Client: My target is a DUF2007 domain-containing protein from Actinomycetes, possibly just one domain of it. The site spans helices, a strand and adjoining loops.

The target sequence is: MDVVSVAVVNSRTEADLIAGLLRSHGLKVGVSADDAGGQEPQLQLQGVHVLVAATDEAVARRILAQP

My starting nanobody is: EVQLVESGGGLVQPGGSLRLSCAASGFTDDNYYDLWVRQAPGKGLEWVATITGRSGNTYYVDSVKGRFTISRDNAKKSLYLQMNSLRAEDTAVYYCARLANITIIGGILQVEDYYRGQGTLVTVSS

Here is the predicted structure of the unmutated complex.
Amino acid sequence: MDVVSVAVVNSRTEADLIAGLLRSHGLKVGVSADDAGGQEPQLQLQGVHVLVAATDEAVARRILAQP
Amino acid sequence: EVQLVESGGGLVQPGGSLRLSCAASGFTDDNYYDLWVRQAPGKGLEWVATITGRSGNTYYVDSVKGRFTISRDNAKKSLYLQMNSLRAEDTAVYYCARLANITIIGGILQVEDYYRGQGTLVTVSS
Repeated sequence: MDVVSVAVVNSRTEADLIAGLLRSHGLKVGVSADDAGGQEPQLQLQGVHVLVAATDEAVARRILAQP
Repeated sequence: EVQLVESGGGLVQPGGSLRLSCAASGFTDDNYYDLWVRQAPGKGLEWVATITGRSGNTYYVDSVKGRFTISRDNAKKSLYLQMNSLRAEDTAVYYCARLANITIIGGILQVEDYYRGQGTLVTVSS
């Protein structure tokens, strides 16, 4: 299952709000839990990520790009 | 000083209506999303509605579509949530919130700031 990040926020609360917006458009949305154990040490976590399937990336970006 | 202040909550019967207001002050950024979120007793925060800062596009969680309307008056710097056909499951503390200082880097939306007011209680009960 290939996922991509479409947003980065400072807290799980903010990520859940963005996820709610995307889910209201029918998208399956993940929120990166902090992988606090360093299960992927080469990944640099710069916040909480909102993840969608790679096939939904363009739709998700279009929804989010209208500030 | 940045502030979001909610008002308009109260006790209402099922099928009733209520209008929430949120006064925003101290903001200078024009790249933001304004949101209403709610927290039912013993539950986590639920996203309810968003209005975008520039385009004014509106979005709603499915459970409130057709019943709730988010709007903004830029001259008064106020955000509103008109809630109609209220149900018991709408009982919650309602917060206005702003996701601000939004940038897009490498196709990824980045949010630098998050603000949330103190909340206003809406109780829907017979």

How do they fit together?

Consultant: The structures and outcomes here are all computed rather than measured, so read every binding effect as a prediction. The binder's CDR3 pairs its backbone with the target strand at V6 and V8. Binder L35, V37, W47 and Y59 cover the helix carrying target L17 and L21, while CDR2 meets the target's tail, Q66 and P67.

Client: The first round is G106D in the binder's CDR3, where glycine only grazes target R61. How would you describe its impact on binding?

Consultant: Negligible, most likely. Aspartate also just brushes R61, so the opposite charges apparently make no useful pair. The starting design remains the running best.

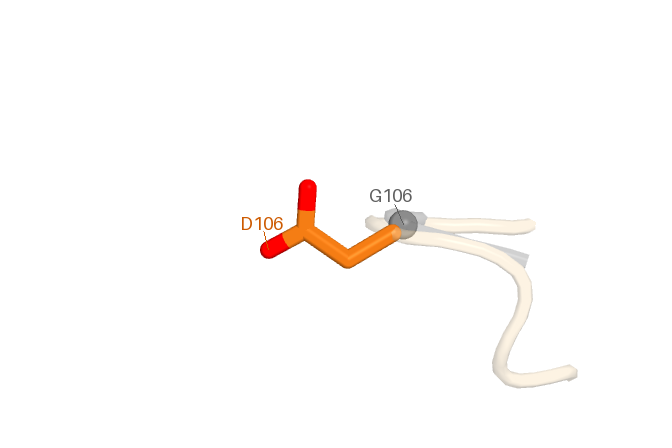
G106D is shown with the old residue gray and the new one orange, with no target residue, otherwise blue, near enough to draw. Here and below, any dashes link polar atoms that lie close in one sampled model; the description keeps to bonds found in a majority of the models.

Client: Binder E112 hydrogen-bonds through its backbone to target N10. Does E112P make the nanobody bind better?

Consultant: No, it is predicted to bind worse. The bond to N10 survives, so the contacts don't explain the drop. Proline may restrict the CDR3 backbone unhelpfully. Glutamate stays.

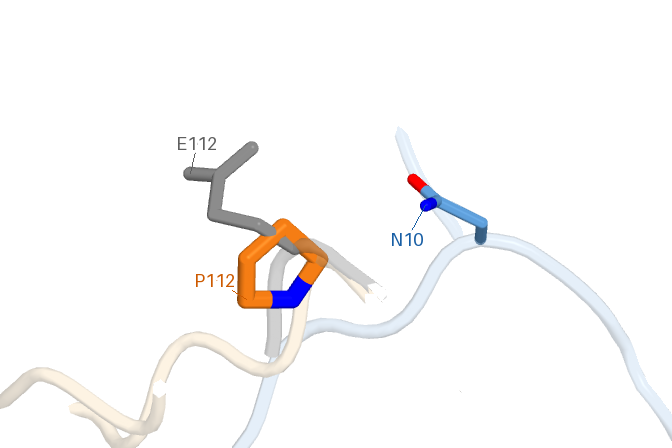
E112P is shown beside target N10.

Client: Binder N101, in CDR3, has no lasting contact with the target. Does N101G render the binder less effective?

Consultant: No, more effective, by prediction, and it joins the running best. Glycine has no lasting contact either, and hydrogen bonds from binder S55 to target Q66 and binder V111 to target V8 disappear. The contacts offer no explanation, though glycine might let the loop bend more comfortably.

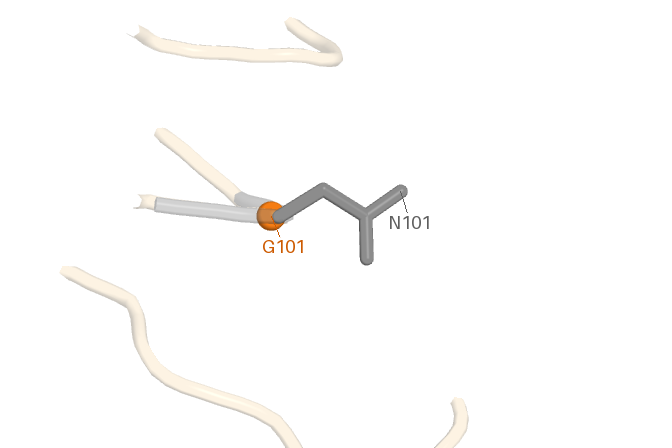
N101G is shown with no target residue near enough to draw.

Client: Binder Y33, in CDR1, hydrogen-bonds to the backbone of target L64. Would you expect Y33W to destabilise the complex?

Consultant: No, I expect it to be stabilised. Tryptophan gives up that bond and rests against target L21 and L64. Its broader ring probably covers these hydrophobic side chains better. The running best now carries N101G and Y33W.

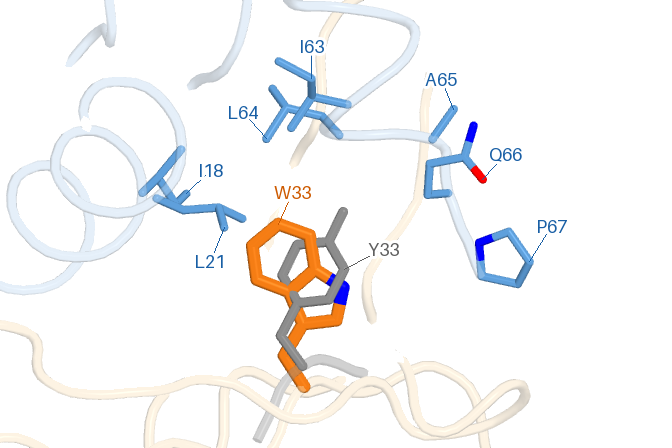
Y33W is shown among target residues including I18, L21 and L64.

Client: Binder T52, in CDR2, now hydrogen-bonds to the backbone of target P67. Tighter or looser binding after T52S?

Consultant: Much looser, in the prediction. Serine touches P67 without the bond, and binder W47 loses contact with target L17. Removing a methyl group may leave this spot underfilled and shift the neighbouring packing. The mutation is dropped.

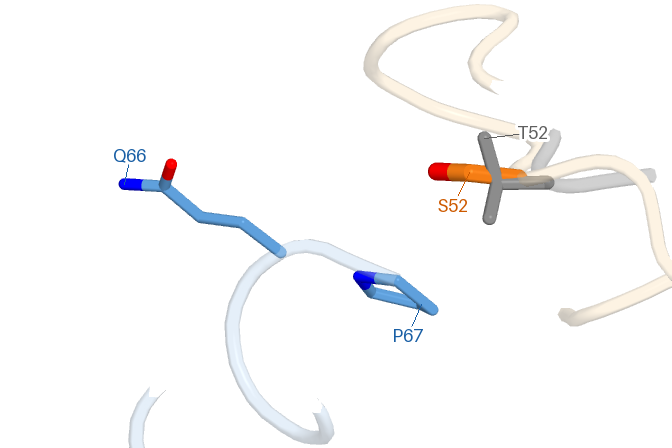
T52S is shown beside target Q66 and P67.

Client: Next come T52R and G107F together. Threonine has that bond to P67, and binder G107 bonds through its backbone to target R61. What is the impact on binding?

Consultant: Most likely negligible. Arginine hydrogen-bonds to the backbone of target I63 and Q66 and lies along the tail. Phenylalanine keeps the R61 bond and adds packing there. The cost of ordering larger side chains may offset the extra contacts, or the mutations may cancel. Neither is kept.

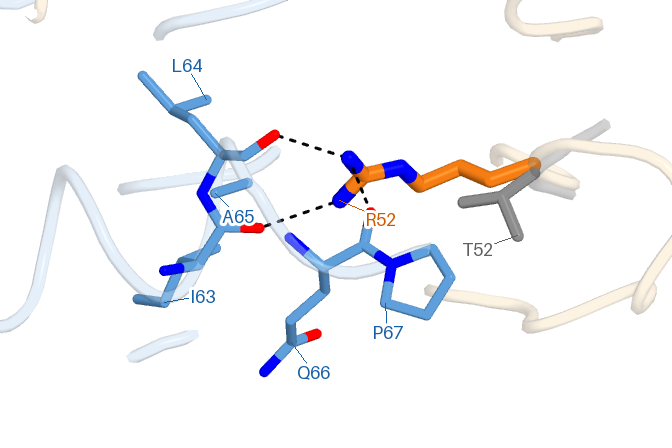
T52R is shown with target I63 through P67.

Client: Binder V111, in CDR3, sits against target V9. Does V111A improve binding?

Consultant: No, predicted binding is far worse. The variant has no reliable placement on the target, so I can't describe new contacts. Alanine is probably too short to supply valine's hydrophobic packing beside the strand. Valine stays.

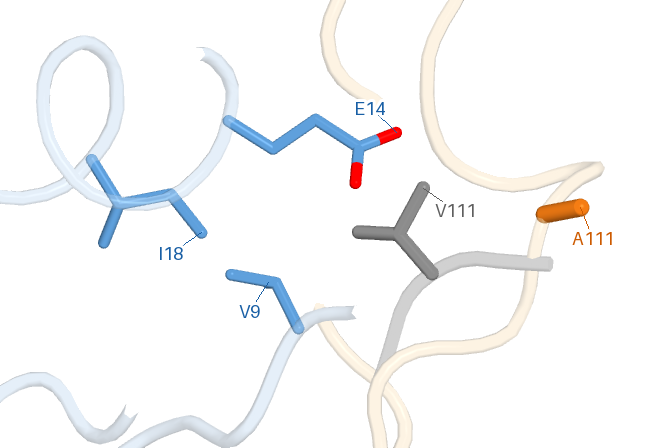
V111A is shown with target V9, E14 and I18.

Client: Binder I108 lies against target A7 and V8. Binder L109 pairs its backbone with target V6 and V8 and touches A7 and L64. Do I108F and L109V together make the binder less effective?

Consultant: Yes, far less effective in the prediction, again without a trustworthy bound arrangement. A bulky ring might crowd the strand, or the shorter valine might fail to reach L64. This round can't separate those effects, and both mutations are dropped.

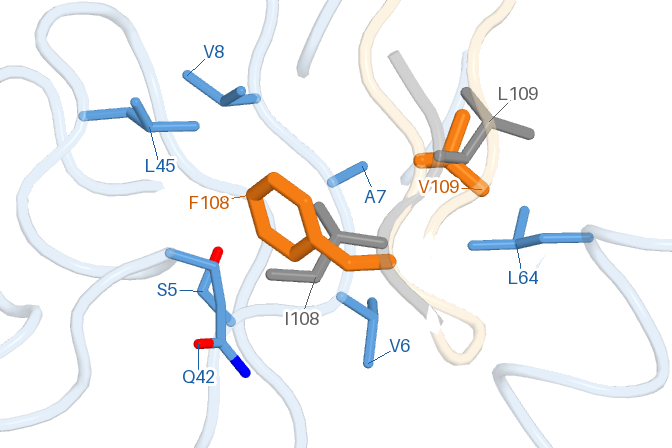
I108F and L109V are shown with target residues including S5 through V8 and L64.

Client: Would you expect L109I alone to destabilise the complex, given leucine's strand pairing and contact with target A7 and L64?

Consultant: Yes, I expect strong destabilisation. Isoleucine keeps those contacts, but binder T52 loses its bond to target P67, and binder I104 leaves target A65. Branching closer to the backbone may alter how the loop sits, even with the same partners. Leucine stays.

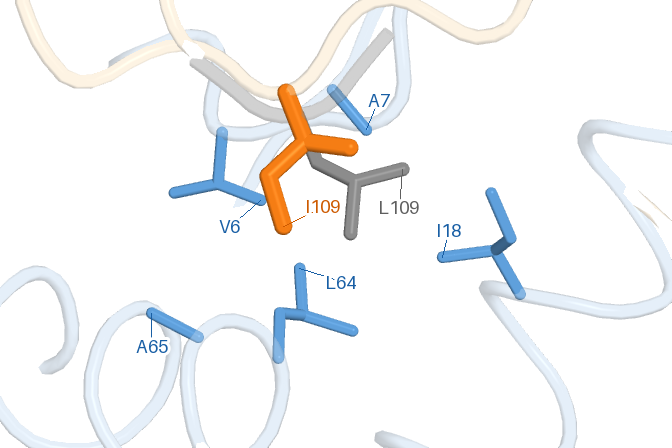
L109I is shown with target V6, A7, I18, L64 and A65.

Client: Binder W33 covers target L21 and L64. Tighter or looser after W33V?

Consultant: Far looser, by prediction, and no dependable complex emerges. Valine is hydrophobic too, but presumably too small to span those leucines. The running best keeps tryptophan.

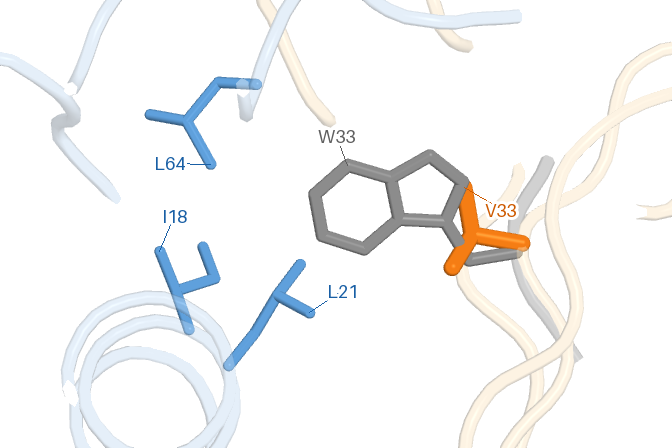
W33V is laid onto the earlier design's pose, with target I18, L21 and L64.

Client: Binder T52 bonds to the backbone of target P67, while binder E112 now only brushes target N10. How would you describe the impact of T52I with E112K?

Consultant: Positive, most likely. Isoleucine only grazes target Q66, as lysine does N10, while binder I108 gains contact with target S5 and V6. The predicted benefit may be indirect, and neither mutation can take sole credit. Threonine's hydrogen bond appears dispensable here. Both enter the running best.

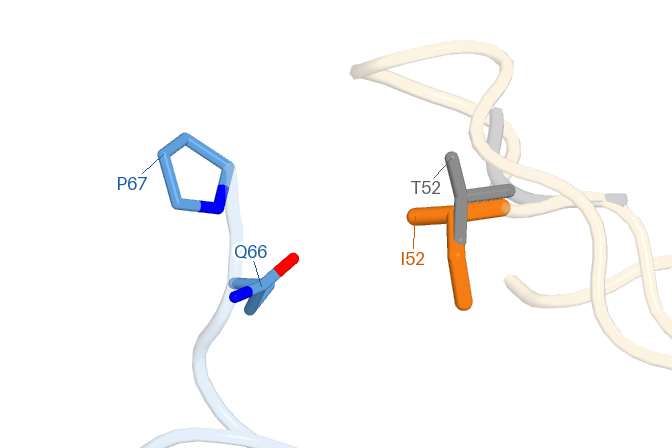
T52I is shown beside target Q66 and P67.

Client: Binder Y59 rests on target L21 and H25 and hydrogen-bonds to Q66, and binder I104 touches target A65. Do Y59V and I104L make it bind better?

Consultant: No, it is predicted to bind far worse. Leucine still touches A65, but valine retains only L21. Losing tyrosine's reach and hydroxyl is a plausible cause, although the pairing leaves that unproven. Neither carries forward.

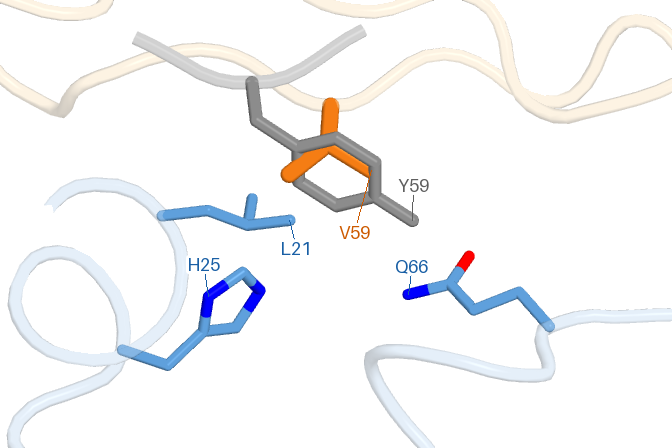
Y59V is shown with target L21, H25 and Q66.

Client: Neither binder G53 nor G101 keeps steady contact with the target. Do G53Q and G101N render the binder less effective?

Consultant: Yes, less effective, as modelled. Neither new residue engages the target, but contacts shift elsewhere, including loss of the bond from binder S55 to target P67. This fits the earlier preference for glycine at 101, perhaps through loop shape, and leaves G53Q's share unknown. Both glycines stay.

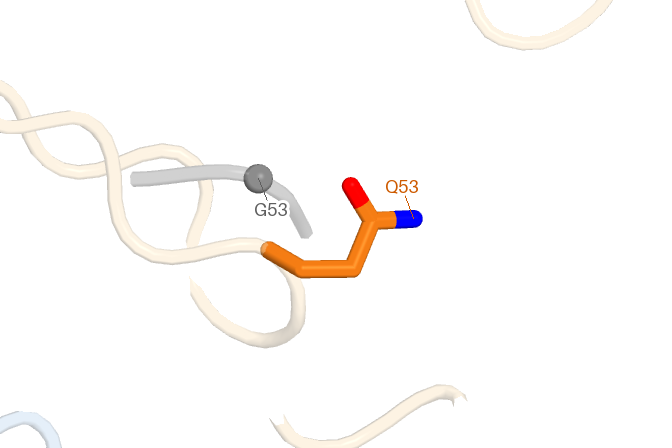
G53Q is shown with no target residue near enough to draw.

Client: Binder W33 now covers target I18, L21 and L64, and binder L109 still pairs with the strand and touches A7 and L64. Would W33R with L109F destabilise the complex?

Consultant: Yes, the predicted destabilisation is large. Phenylalanine keeps leucine's contacts and adds target I18, while arginine trades tryptophan's packing for a bond to the L64 backbone. Binder W47 and Y59 also lose helix contacts. A charge probably suits this hydrophobic patch poorly, though phenylalanine could also crowd it. Both are dropped.

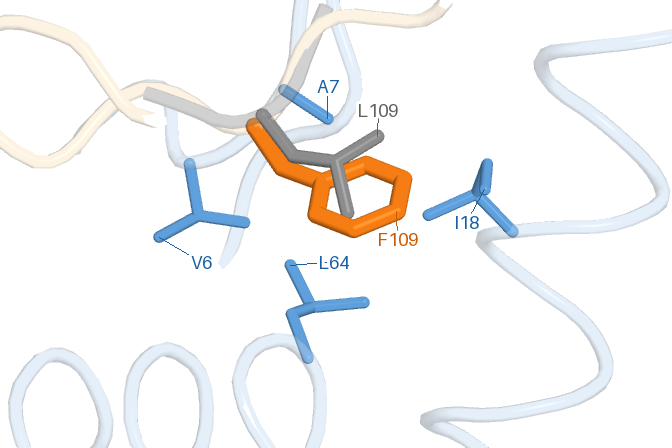
L109F is shown with target V6, A7, I18 and L64.

Client: Binder I104 leans on target A65. Tighter or looser after I104P?

Consultant: Much looser, by prediction. Proline makes no sustained target contact, and new contacts from binder Q110 and V111 to target V8 don't compensate. It probably both removes useful packing and reshapes CDR3. Isoleucine stays.

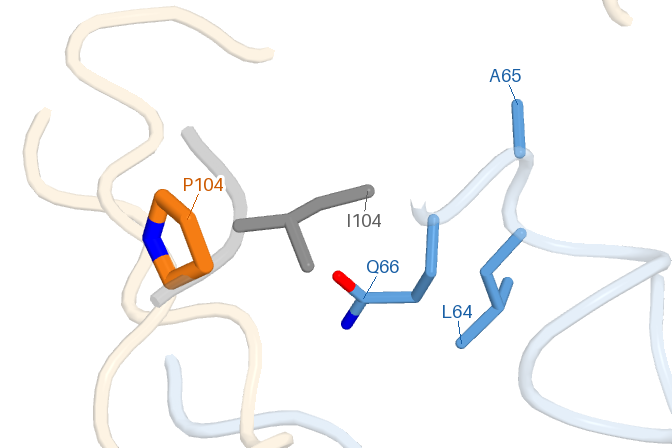
I104P is shown with target L64, A65 and Q66.

Client: What is the impact of L109P, where leucine bonds to the backbone of target V6 and V8 and nestles against A7 and L64?

Consultant: Strongly negative, most likely. Of those contacts, only the V8 bond remains. Proline has no backbone amide hydrogen to donate, which plausibly explains the lost V6 bond, and it lacks leucine's reach. The running best is unchanged.

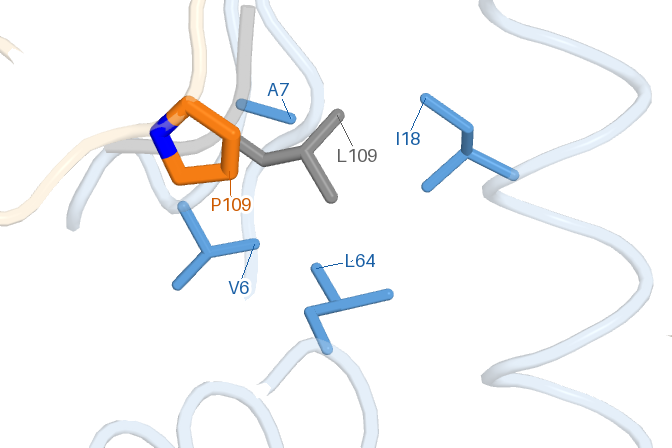
L109P is shown with target V6, A7, I18 and L64.

Client: Binder N57, in CDR2, hydrogen-bonds to the backbone of target P67. Does N57L make it bind better?

Consultant: No, predicted binding stays about the same. Leucine exchanges the bond for packing against target Q66, and binder T50 gains contact with target L21, apparently an even trade. Asparagine is retained.

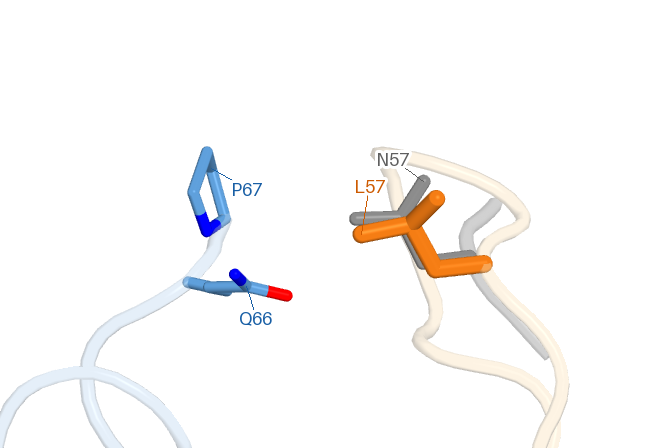
N57L is shown beside target Q66 and P67.

Client: Which design comes out best overall?

Consultant: The one carrying Y33W, T52I, N101G and E112K. It is predicted to bind far better than the start, with a confidently modelled interface.

Its sequence is: EVQLVESGGGLVQPGGSLRLSCAASGFTDDNYWDLWVRQAPGKGLEWVATIIGRSGNTYYVDSVKGRFTISRDNAKKSLYLQMNSLRAEDTAVYYCARLAGITIIGGILQVKDYYRGQGTLVTVSS

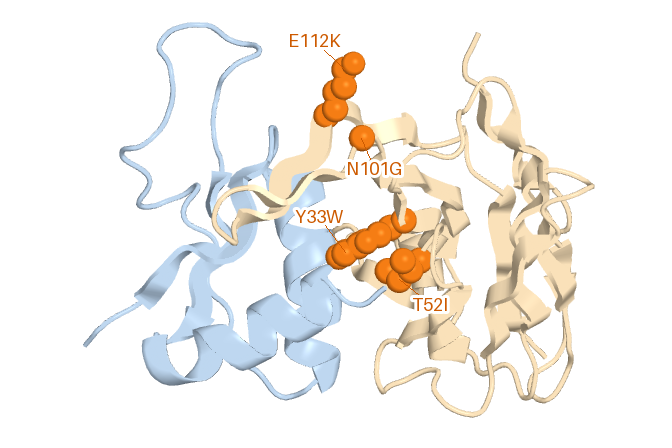
The final complex is shown with the target pale blue, the binder pale orange and the side chains changed from the start as orange spheres.

Client: So what does this target want from a binder?

Consultant: The predictions favor well-fitted hydrophobic packing alongside strand pairing. Binder position 33 does best with a large aromatic, tryptophan, over target I18, L21 and L64. Position 109 favors leucine, pairing with target V6 and V8 while touching A7 and L64. Binder V111 and I104 supply aliphatic packing on target V9 and A65, and I108 lies along the strand. The binder's aromatic W47, Y59 and Y114 cover the helix, though no single mutation tests them.

Toward the edges, the predictions favor glycine at binder 101 and the combination of I52 and K112, while 57 and 106 tolerate the substitutions tried. They argue against shrinking 33, 52 or 111, against proline at 104, 109 or 112, and against even isoleucine at 109. Extra contacts alone don't ensure better predicted binding.